# uS10 binder page: an antibody Fv on the lysine-rich helical face

K43 is the residue to know first on this site. It is a lysine at the end of a helix in the bacterial small ribosomal subunit protein uS10, and the starting antibody reached it from several directions at once. H:I35 and H:Y54 packed against it, H:D60 paired its negative charge with the positive charges of K43 and K94, and L:Y101 hydrogen-bonded to it. Around K43 lay a greasy, glycine-containing patch (G39, L40, I42), and further off was a second charged area near the start of the chain (E3, K4, K11).

The structures and binding effects on this page all come from structure-based prediction; none was measured.

The binder is an antibody Fv. H: marks its heavy chain and L: its light chain, and residues without a prefix belong to the target. Numbering runs straight along each chain as shown, not by an antibody scheme.

Target, uS10: MLEKQKAVKAKKDTKAKLRIKLKSYDAKMLESSVGKVVGLLIKSGAEIKGPIPLPKKRKLYTVLRANFKHKDSREQFERITYARMIDVVETGSKTMEYLQNLAIPVGVMVDVKVF

Starting design: VH: QVQLPESGPRLVKPSETLSLTCSVSGESISRGFHIYTWIRQHPGKGLEWIGNIYGPELIDYSPSLKTRLTISIDTSKNQFYLRLNSATAADTAVYYCARDELRRDDYGSYHFAMVVWGQGTTVTVSS VL: DIVMTQSPLSLPVTPGEPASISCRSSQSVRPQSLISKYDWYLQKPGQSPQLLIYLASNRYSGVPDRFSGSGSGTYFTLKISRVEAEDVGVYYCMQSSALPYTFGQGTKVEIK

Co-folded model of the target and the binder:
């Protein structure tokens, strides 16, 4: 148990070396991609914090229907952006290789910040 | 409930290719992130790790078998395969497929461990 | 390759008594972390192996609390506080710190 307590304390105090943000309009696609990234990071020998859900962003759009030129022809649409964050506190020997070759669906945006 | 039945010939002649199939039921091998592993157990002896496939086409091979060993996957059939060329009597064993599961401890550490195992299939390499 | 050496290789026990199995690795199984990447498996007679303990000391879901794991670095112990008849079988330690992953030789636990 002392070994694990030391590891927890060290992980809490360690600044992230990489920050990976994933965003998508499709919540299921996002969760699948997050699972893939987490699995690859762990398999590469990395230590991570997260995945942490980030606040979702909602945008409302009002459009006019082209065939009806009346105010009552307006429709509202909403688009929700889902986001997750993963911090890499320690890289593994294969971490950068795996991240470089990462295959993520077009509907998922991935942003990597190096510290 | 994930199940991993193994299948293939029970008898293989020396110098021929040992070919096994692991059929995955209860999950899609193409969704998410899964690690599938081949393990063998020689008669009256312990367990030997052979290799795994993950991510979904990344493969780790046991170095002692690598020159003869191929692990592959067919996502449309939800199966993964073991192919061991130039079989010898030393390859006689019970062969297991397993699926690793991501485990997290109370301290936030992640680890893959072999949680789901097939029933095993015995392969004998003999003249 | 990291060699995992179990002791004892055969362990006859009386039901209700404690049992202890040790496993020693030829190299540390924590190369980048303070956490040992080390598991225990049980193979009951006629069955496939099953996970008991992961990360040296964590019981897998459904494993009775009479099983406990401890250790770090190169030396690890599995203890059974009171052996029951259902605990017979072959116990394996395994390291997953470095490829190839390797198992100990196995410890056969059987009733006297």
């Amino acid at each position: 148990m002392l070994e694990k307590q030391k590891a927890v304390k060290a992980k809490k105090d360690t600044k992230a070396k990489l920050r990976i943000k994933l965003k998508s309009y499709d919540a299921k696609m996002l969760e699948s991609s997050v699972g893939k990234v987490v699995g690859l990071l762990i398999k590469s020998g990395a230590e991570i914090k997260g995945p942490i859900p980030l606040p979702k962003k909602r945008k409302l759009y009002t459009v006019l229907r082209a065939n009806f030129k009346h105010k009552d022809s307006r429709e509202q649409f909403e688009r929700i952006t889902y986001a997750r964050m993963i911090d890499v506190v320690e890289t593994g020997s294969k971490t950068m290789e795996y991240l470089q070759n990462l295959a993520i669906p077009v509907g998922v945006m991935v942003d990597v910040k190096v510290f | 409930q994930v199940q991993l039945p193994e299948s293939g010939p029970r008898l293989v002649k020396p110098s021929e290719t040992l070919s096994l199939t692991c059929s995955v039921s209860g999950e899609s091998i193409s969704r998410g992130f899964h690690i599938y592993t081949w393990i063998r157990q020689h008669p009256g002896k312990g367990l030997e790790w052979i290799g795994n496939i993950y991510g979904p086409e990344l493969i780790d091979y046991s170095p002692s078998l690598k020159t003869r060993l191929t692990i592959s996957i067919d996502t449309s059939k939800n199966q993964f395969y073991l192919r061991l060329n130039s079989a010898t009597a030393a390859d006689t064993a019970v062969y297991y497929c397993a699926r690793d599961e991501l485990r997290r401890d109370d301290y936030g550490s992640y680890h893959f461990a072999m949680v789901v195992w097939g029933q095993g299939t015995t392969v004998t390499v003999s003249s | 390759d990291i060699v995992m050496t179990q002791s004892p290789l055969s362990l006859p026990v009386t039901p209700g008594e404690p049992a202890s199995i040790s496993c020693r690795s030829s190299q540390s199984v924590r190369p980048q972390s303070l956490i040992s990447k080390y598991d225990w498996y049980l193979q009951k007679p006629g069955q496939s192996p099953q996970l008991l303990i992961y990360l040296a000391s964590n019981r897998y879901s459904g494993v009775p609390d009479r099983f406990s794991g401890s250790g770090s670095g190169t030396y690890f112990t599995l203890k059974i506080s009171r052996v029951e008849a259902e605990d017979v079988g072959v116990y394996y330690c395994m390291q997953s710190s470095a490829l190839p992953y390797t198992f100990g030789q196995g410890t056969k636990v059987e009733i006297k």

In the starting model, the third heavy-chain loop (CDR-H3) covered I42 with H:L102, H:Y110 and H:F112, while H:D105 formed a salt bridge with K4. The first heavy-chain loop (CDR-H1) placed H:F33 on K36, G39 and L40. The light chain worked mostly around E3, K4, A7 and E47. Each step below tested one edit on the incumbent, the best design up to that point.

Step 1. The edit was H:Y110K, in CDR-H3. In the starting design, Y110 packed on I42 and I48, and its side chain hydrogen-bonded to the backbone of G50. With H:Y110K introduced, binding to the target was predicted to weaken greatly, so the starting design remained the incumbent. The modelled lysine found no dependable position against the target. A likely reason is that a charged, flexible chain is a poor substitute for an aromatic ring beside two isoleucines, on a surface already rich in lysine.

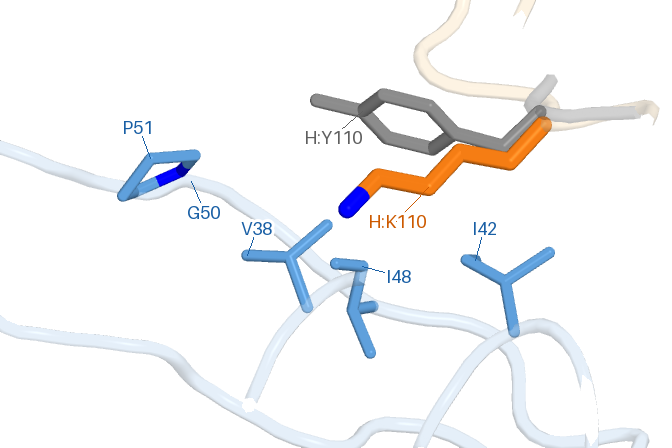
Close-up of H:Y110K laid onto the earlier design's pose, with the old side chain in gray, the new one in orange and target residues V38, I42, I48, G50 and P51 in blue. In every panel, a dashed line is a polar contact in that particular model; the text follows the consensus of the predictions, so the two can differ.

Step 2. The edit was H:F33P, in CDR-H1. F33 lay across K36, G39 and L40. Once H:F33P was adopted, the target was predicted to be held more tightly, and the edited design became the incumbent. P33 packed on G35 instead, and H:Y54 now also reached K36. Three polar contacts disappeared from the model: the backbone hydrogen bond from H:G108 to K11, the bond from H:Y110 to G50, and the salt bridge between L:R30 and E3. The gain therefore did not come from a longer list of contacts. One inference is that a small, rigid, nonpolar residue suits this glycine-lined spot better than a large ring.

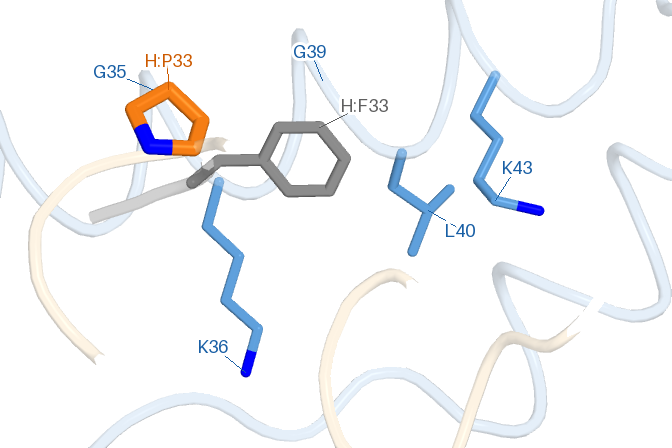
Close-up of H:F33P beside target residues G35, K36, G39, L40 and K43.

Step 3. The edit was H:Y54W, in CDR-H2. In the incumbent, Y54 packed on K36, G39, L40 and K43, and its side chain hydrogen-bonded to the backbone of K36. With H:Y54W in place, predicted binding fell sharply, and the incumbent stayed as it was. W54 kept all four packing contacts and lost only the hydrogen bond. That loss may have contributed, but the contacts alone do not account for so large a drop; the greater bulk of tryptophan may also have been hard to accommodate.

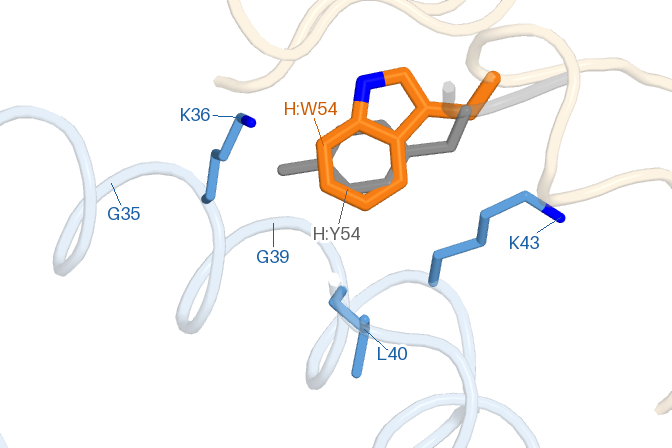
Close-up of H:Y54W beside target residues G35, K36, G39, L40 and K43.

Step 4. The edit was H:Y54L, at the same position. The residue replaced was again Y54, with its packing on K36, G39, L40 and K43 and its hydrogen bond to the backbone of K36. When H:Y54L was introduced into the incumbent, modelled binding to the target improved, and the new design, carrying both H:F33P and H:Y54L, took over as the incumbent. L54 touched only G39 and K43, while H:P33 now packed on G39 as well. Leucine gave up the same hydrogen bond that tryptophan had, so that bond cannot have been essential. A more compact, nonpolar side chain probably fits better here, next to glycine and the carbon chain of a lysine.

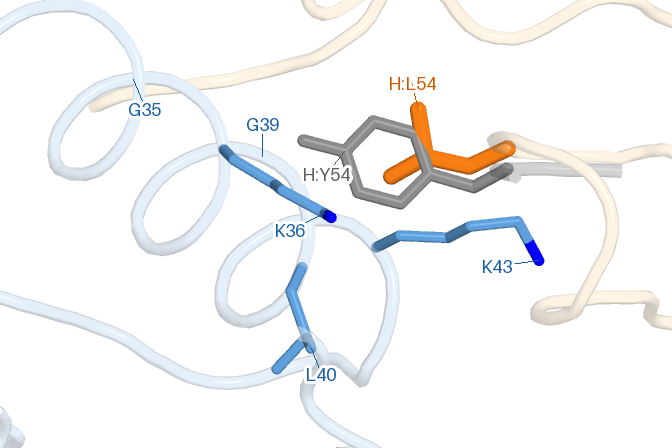
Close-up of H:Y54L beside target residues G35, K36, G39, L40 and K43.

Step 5. The edit was H:Y110W, back in CDR-H3. Y110 packed on V38, I42 and I48 in the incumbent. Judged against that design, H:Y110W was predicted to confer no real change in binding, and it was not carried forward. W110 held the same three residues and added a side-chain hydrogen bond to the backbone of G50. The likely reason for the tie is that both residues are large and aromatic, so either can cover this nonpolar patch; the extra bond brought no visible benefit.

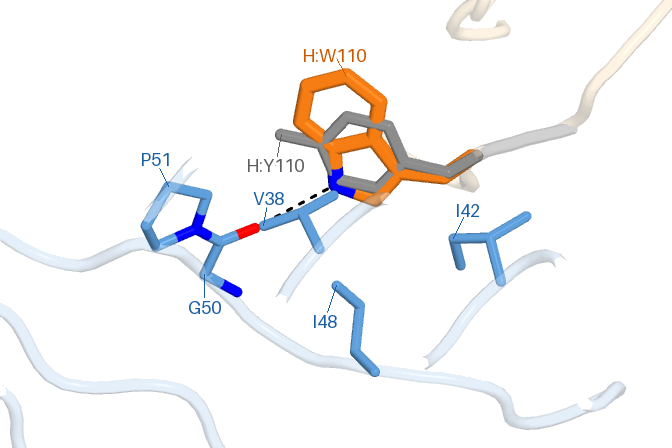
Close-up of H:Y110W beside target residues V38, I42, I48, G50 and P51.

Step 6. The edit was H:P33Y, in CDR-H1. P33 packed on G35 and G39. With H:P33Y introduced, binding to the target was expected to weaken greatly, so P33 was retained. Y33 packed on K36 and left both glycines, although H:Y110 regained its hydrogen bond to the backbone of G50. The inference is one of size: the bulky ring could not take up proline's close position beside the glycines.

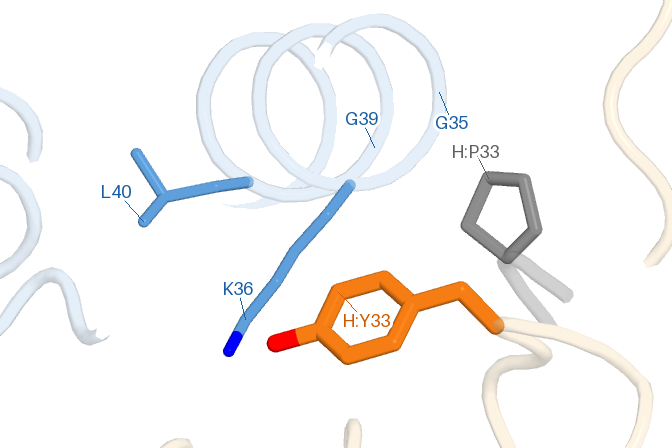
Close-up of H:P33Y beside target residues G35, K36, G39 and L40.

Step 7. The edit was L:L99Y, in the third light-chain loop (CDR-L3). L99 had no steady contact with the target. Were L:L99Y adopted, the target would be held about equally tightly, by prediction, and the incumbent was left unchanged. Y99 packed on K94 and its side chain hydrogen-bonded to the backbone of K43. These new contacts did not translate into a predicted gain, and the model does not show why.

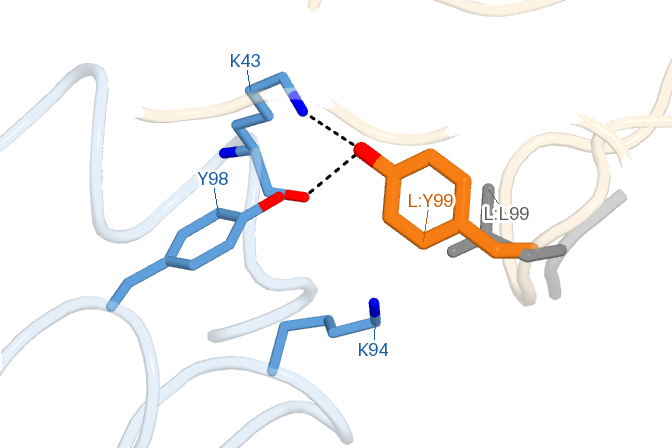
Close-up of L:L99Y beside target residues K43, K94 and Y98.

Step 8. The edit was H:P33F, which restored the starting design's residue at this position, now alongside H:L54. P33 packed on G35 and G39. With H:P33F in place, predicted binding fell sharply, and P33 stayed. F33 packed on G35 and K36 but lost G39, while H:Y110 again bonded to the backbone of G50. As with tyrosine, a large aromatic ring seems too bulky for this spot, and because phenylalanine has no hydroxyl, that group cannot be the whole problem.

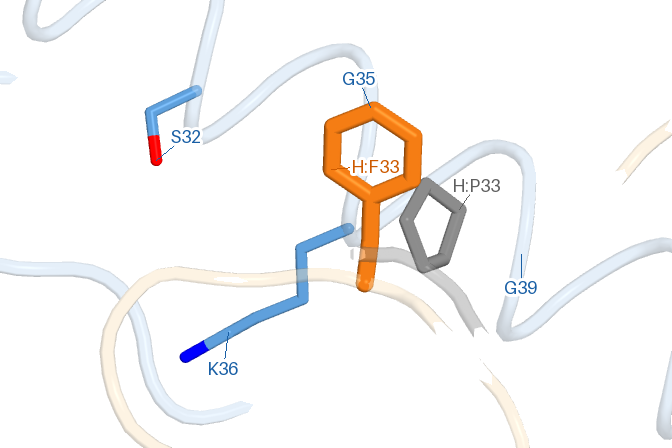
Close-up of H:P33F beside target residues S32, G35, K36 and G39.

Step 9. The edit was H:Y110N, in CDR-H3. Y110 packed on V38, I42 and I48. When H:Y110N was introduced into the incumbent, computed binding to the target was greatly weakened, and the edit was dropped. The model could not settle N110 in a reliable place. Asparagine is small and polar, so it probably cannot replace the nonpolar cover that an aromatic ring gives these residues. It is also uncharged, which suggests that charge alone was not what counted against lysine.

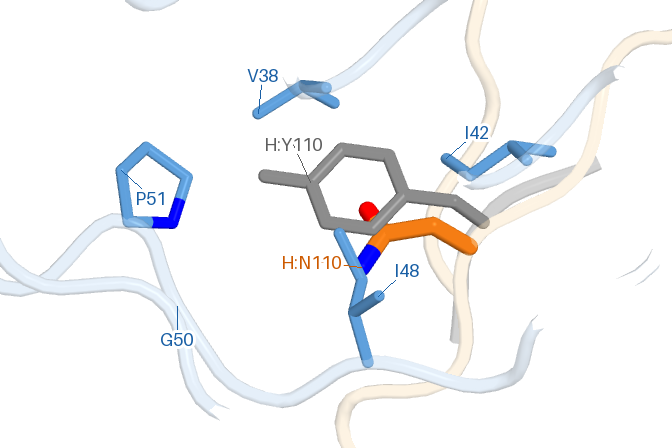
Close-up of H:Y110N beside target residues V38, I42, I48, G50 and P51.

Step 10. The edit was H:Y107R, also in CDR-H3. Y107 packed on K4, Q5 and V8. Judged against the incumbent, H:Y107R was predicted to leave binding about the same, and Y107 was kept. R107 made no steady contact, as might be expected of a positive charge near K4. L:L34 also lost its packing on A7, while H:Y110 gained its bond to the backbone of G50. Losing Y107's contacts at so little cost suggests that they contributed little to the predicted binding.

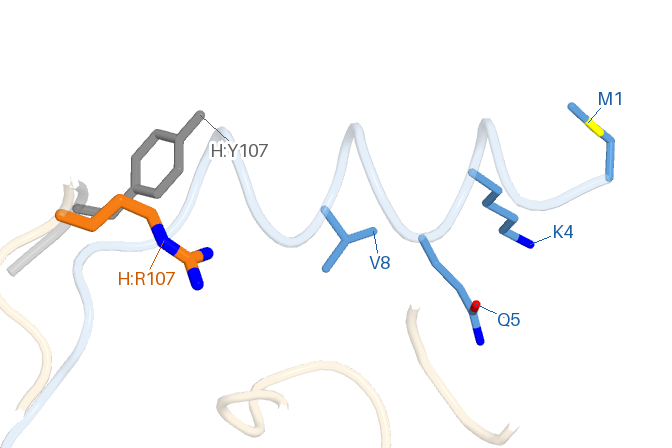
Close-up of H:Y107R beside target residues M1, K4, Q5 and V8.

Step 11. The edit was H:P33S, in CDR-H1. P33 packed on G35 and G39. With H:P33S introduced, binding was predicted to weaken greatly, and the incumbent stood. S33 exchanged that packing for a side-chain hydrogen bond to the backbone of K36, and H:Y110 bonded to the backbone of G50. Serine is small, so small size alone is evidently not enough; proline's nonpolar, rigid character probably matters too.

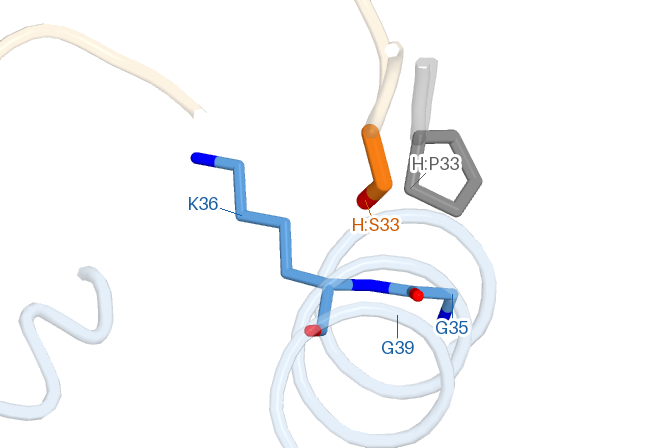
Close-up of H:P33S beside target residues G35, K36 and G39.

Step 12. The edit was H:I35L, in CDR-H1. I35 packed on K43. Once H:I35L was adopted, the target was predicted to be held more weakly, and I35 was kept. L35 still packed on K43, and H:L58 and H:F112 joined it there, but H:P33 lost its contact with G39. Isoleucine and leucine are equal in size and differ only in where they branch, so the shape of the side chain may matter; the contacts do not settle it.

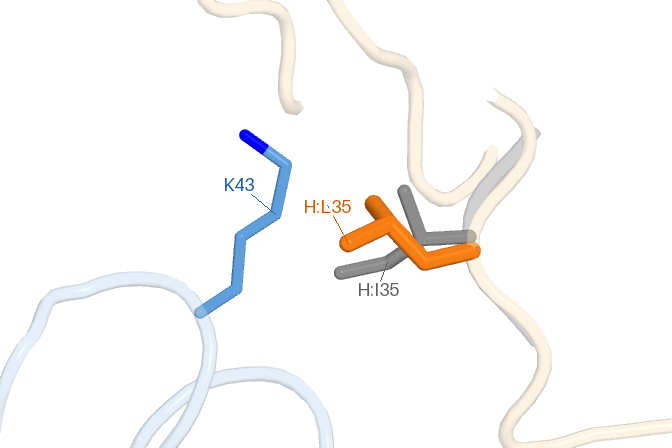
Close-up of H:I35L beside target residue K43.

Step 13. The edit was L:I35H, in the first light-chain loop (CDR-L1). I35 packed on E47. With L:I35H in place, predicted binding stayed level, and the edit was not carried forward. H35 made only slight contact with E47. Nearby, L:K37 formed a salt bridge with E47, L:L34 packed on K11, and H:Y110 bonded to the backbone of G50. These gains may have offset the lost packing.

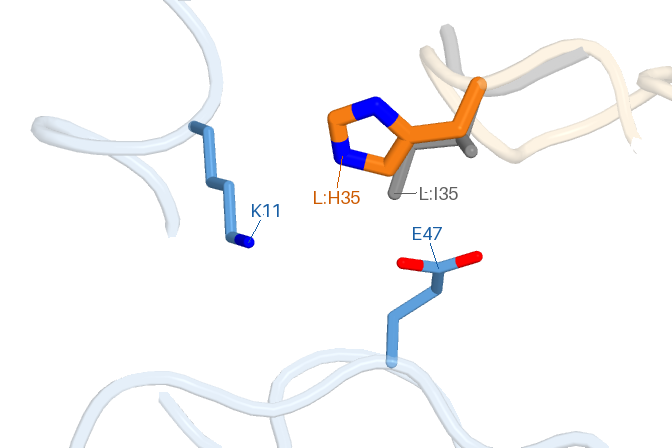
Close-up of L:I35H beside target residues K11 and E47.

Step 14. The edit was L:Q32H, also in CDR-L1. Q32 made only marginal contact with E90. When L:Q32H was introduced into the incumbent, modelled binding to the target was left essentially unchanged, and Q32 stayed. H32 touched E90 just as lightly, so the exchange probably had little to act on.

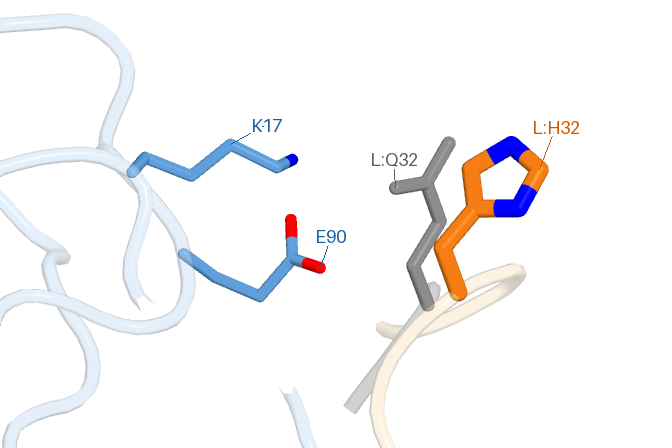
Close-up of L:Q32H beside target residues K17 and E90.

The best design overall was therefore the one reached at step 4, the starting antibody with H:F33P and H:Y54L. It was predicted to bind far better than the starting design, with moderate confidence in its modelled interface.

Final design: VH: QVQLPESGPRLVKPSETLSLTCSVSGESISRGPHIYTWIRQHPGKGLEWIGNILGPELIDYSPSLKTRLTISIDTSKNQFYLRLNSATAADTAVYYCARDELRRDDYGSYHFAMVVWGQGTTVTVSS VL: DIVMTQSPLSLPVTPGEPASISCRSSQSVRPQSLISKYDWYLQKPGQSPQLLIYLASNRYSGVPDRFSGSGSGTYFTLKISRVEAEDVGVYYCMQSSALPYTFGQGTKVEIK

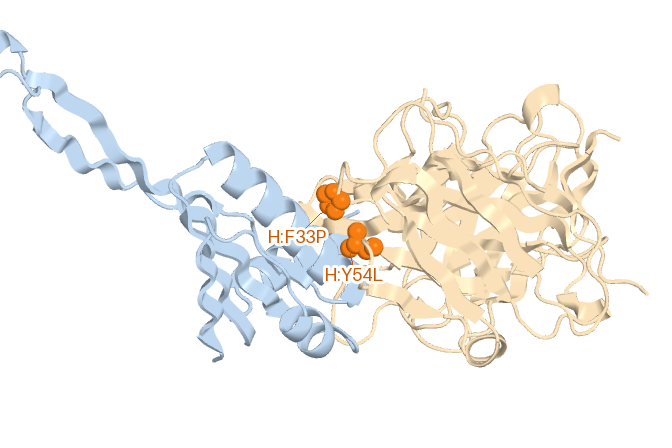
The whole final complex, with the target in pale blue, the binder in pale orange and the side chains that differ from the start as orange spheres.

What this target wants from a binder. The predictions favor a heavy chain that fits closely over the helix around G35, G39 and K43. At H:33 they favor proline: phenylalanine, tyrosine and serine all fared much worse, so both large rings and small polar groups are best avoided. At H:54 they favor leucine over tyrosine, and tryptophan least of all. At H:35, isoleucine was preferred to leucine. H:110 calls for a large aromatic residue over V38, I42 and I48; tyrosine and tryptophan were about equal, while lysine and asparagine did badly. The target's lysines also invite negative charge, and the final model keeps H:D60 paired with K43 and K94, and H:D105 with K4, though neither aspartate was tested by an edit. H:107 and the light-chain positions 32, 35 and 99 tolerated the single changes tried. The broader lesson is that added contacts, including hydrogen bonds, did not reliably bring better predicted binding; the fit of the side chain to its spot was the better guide.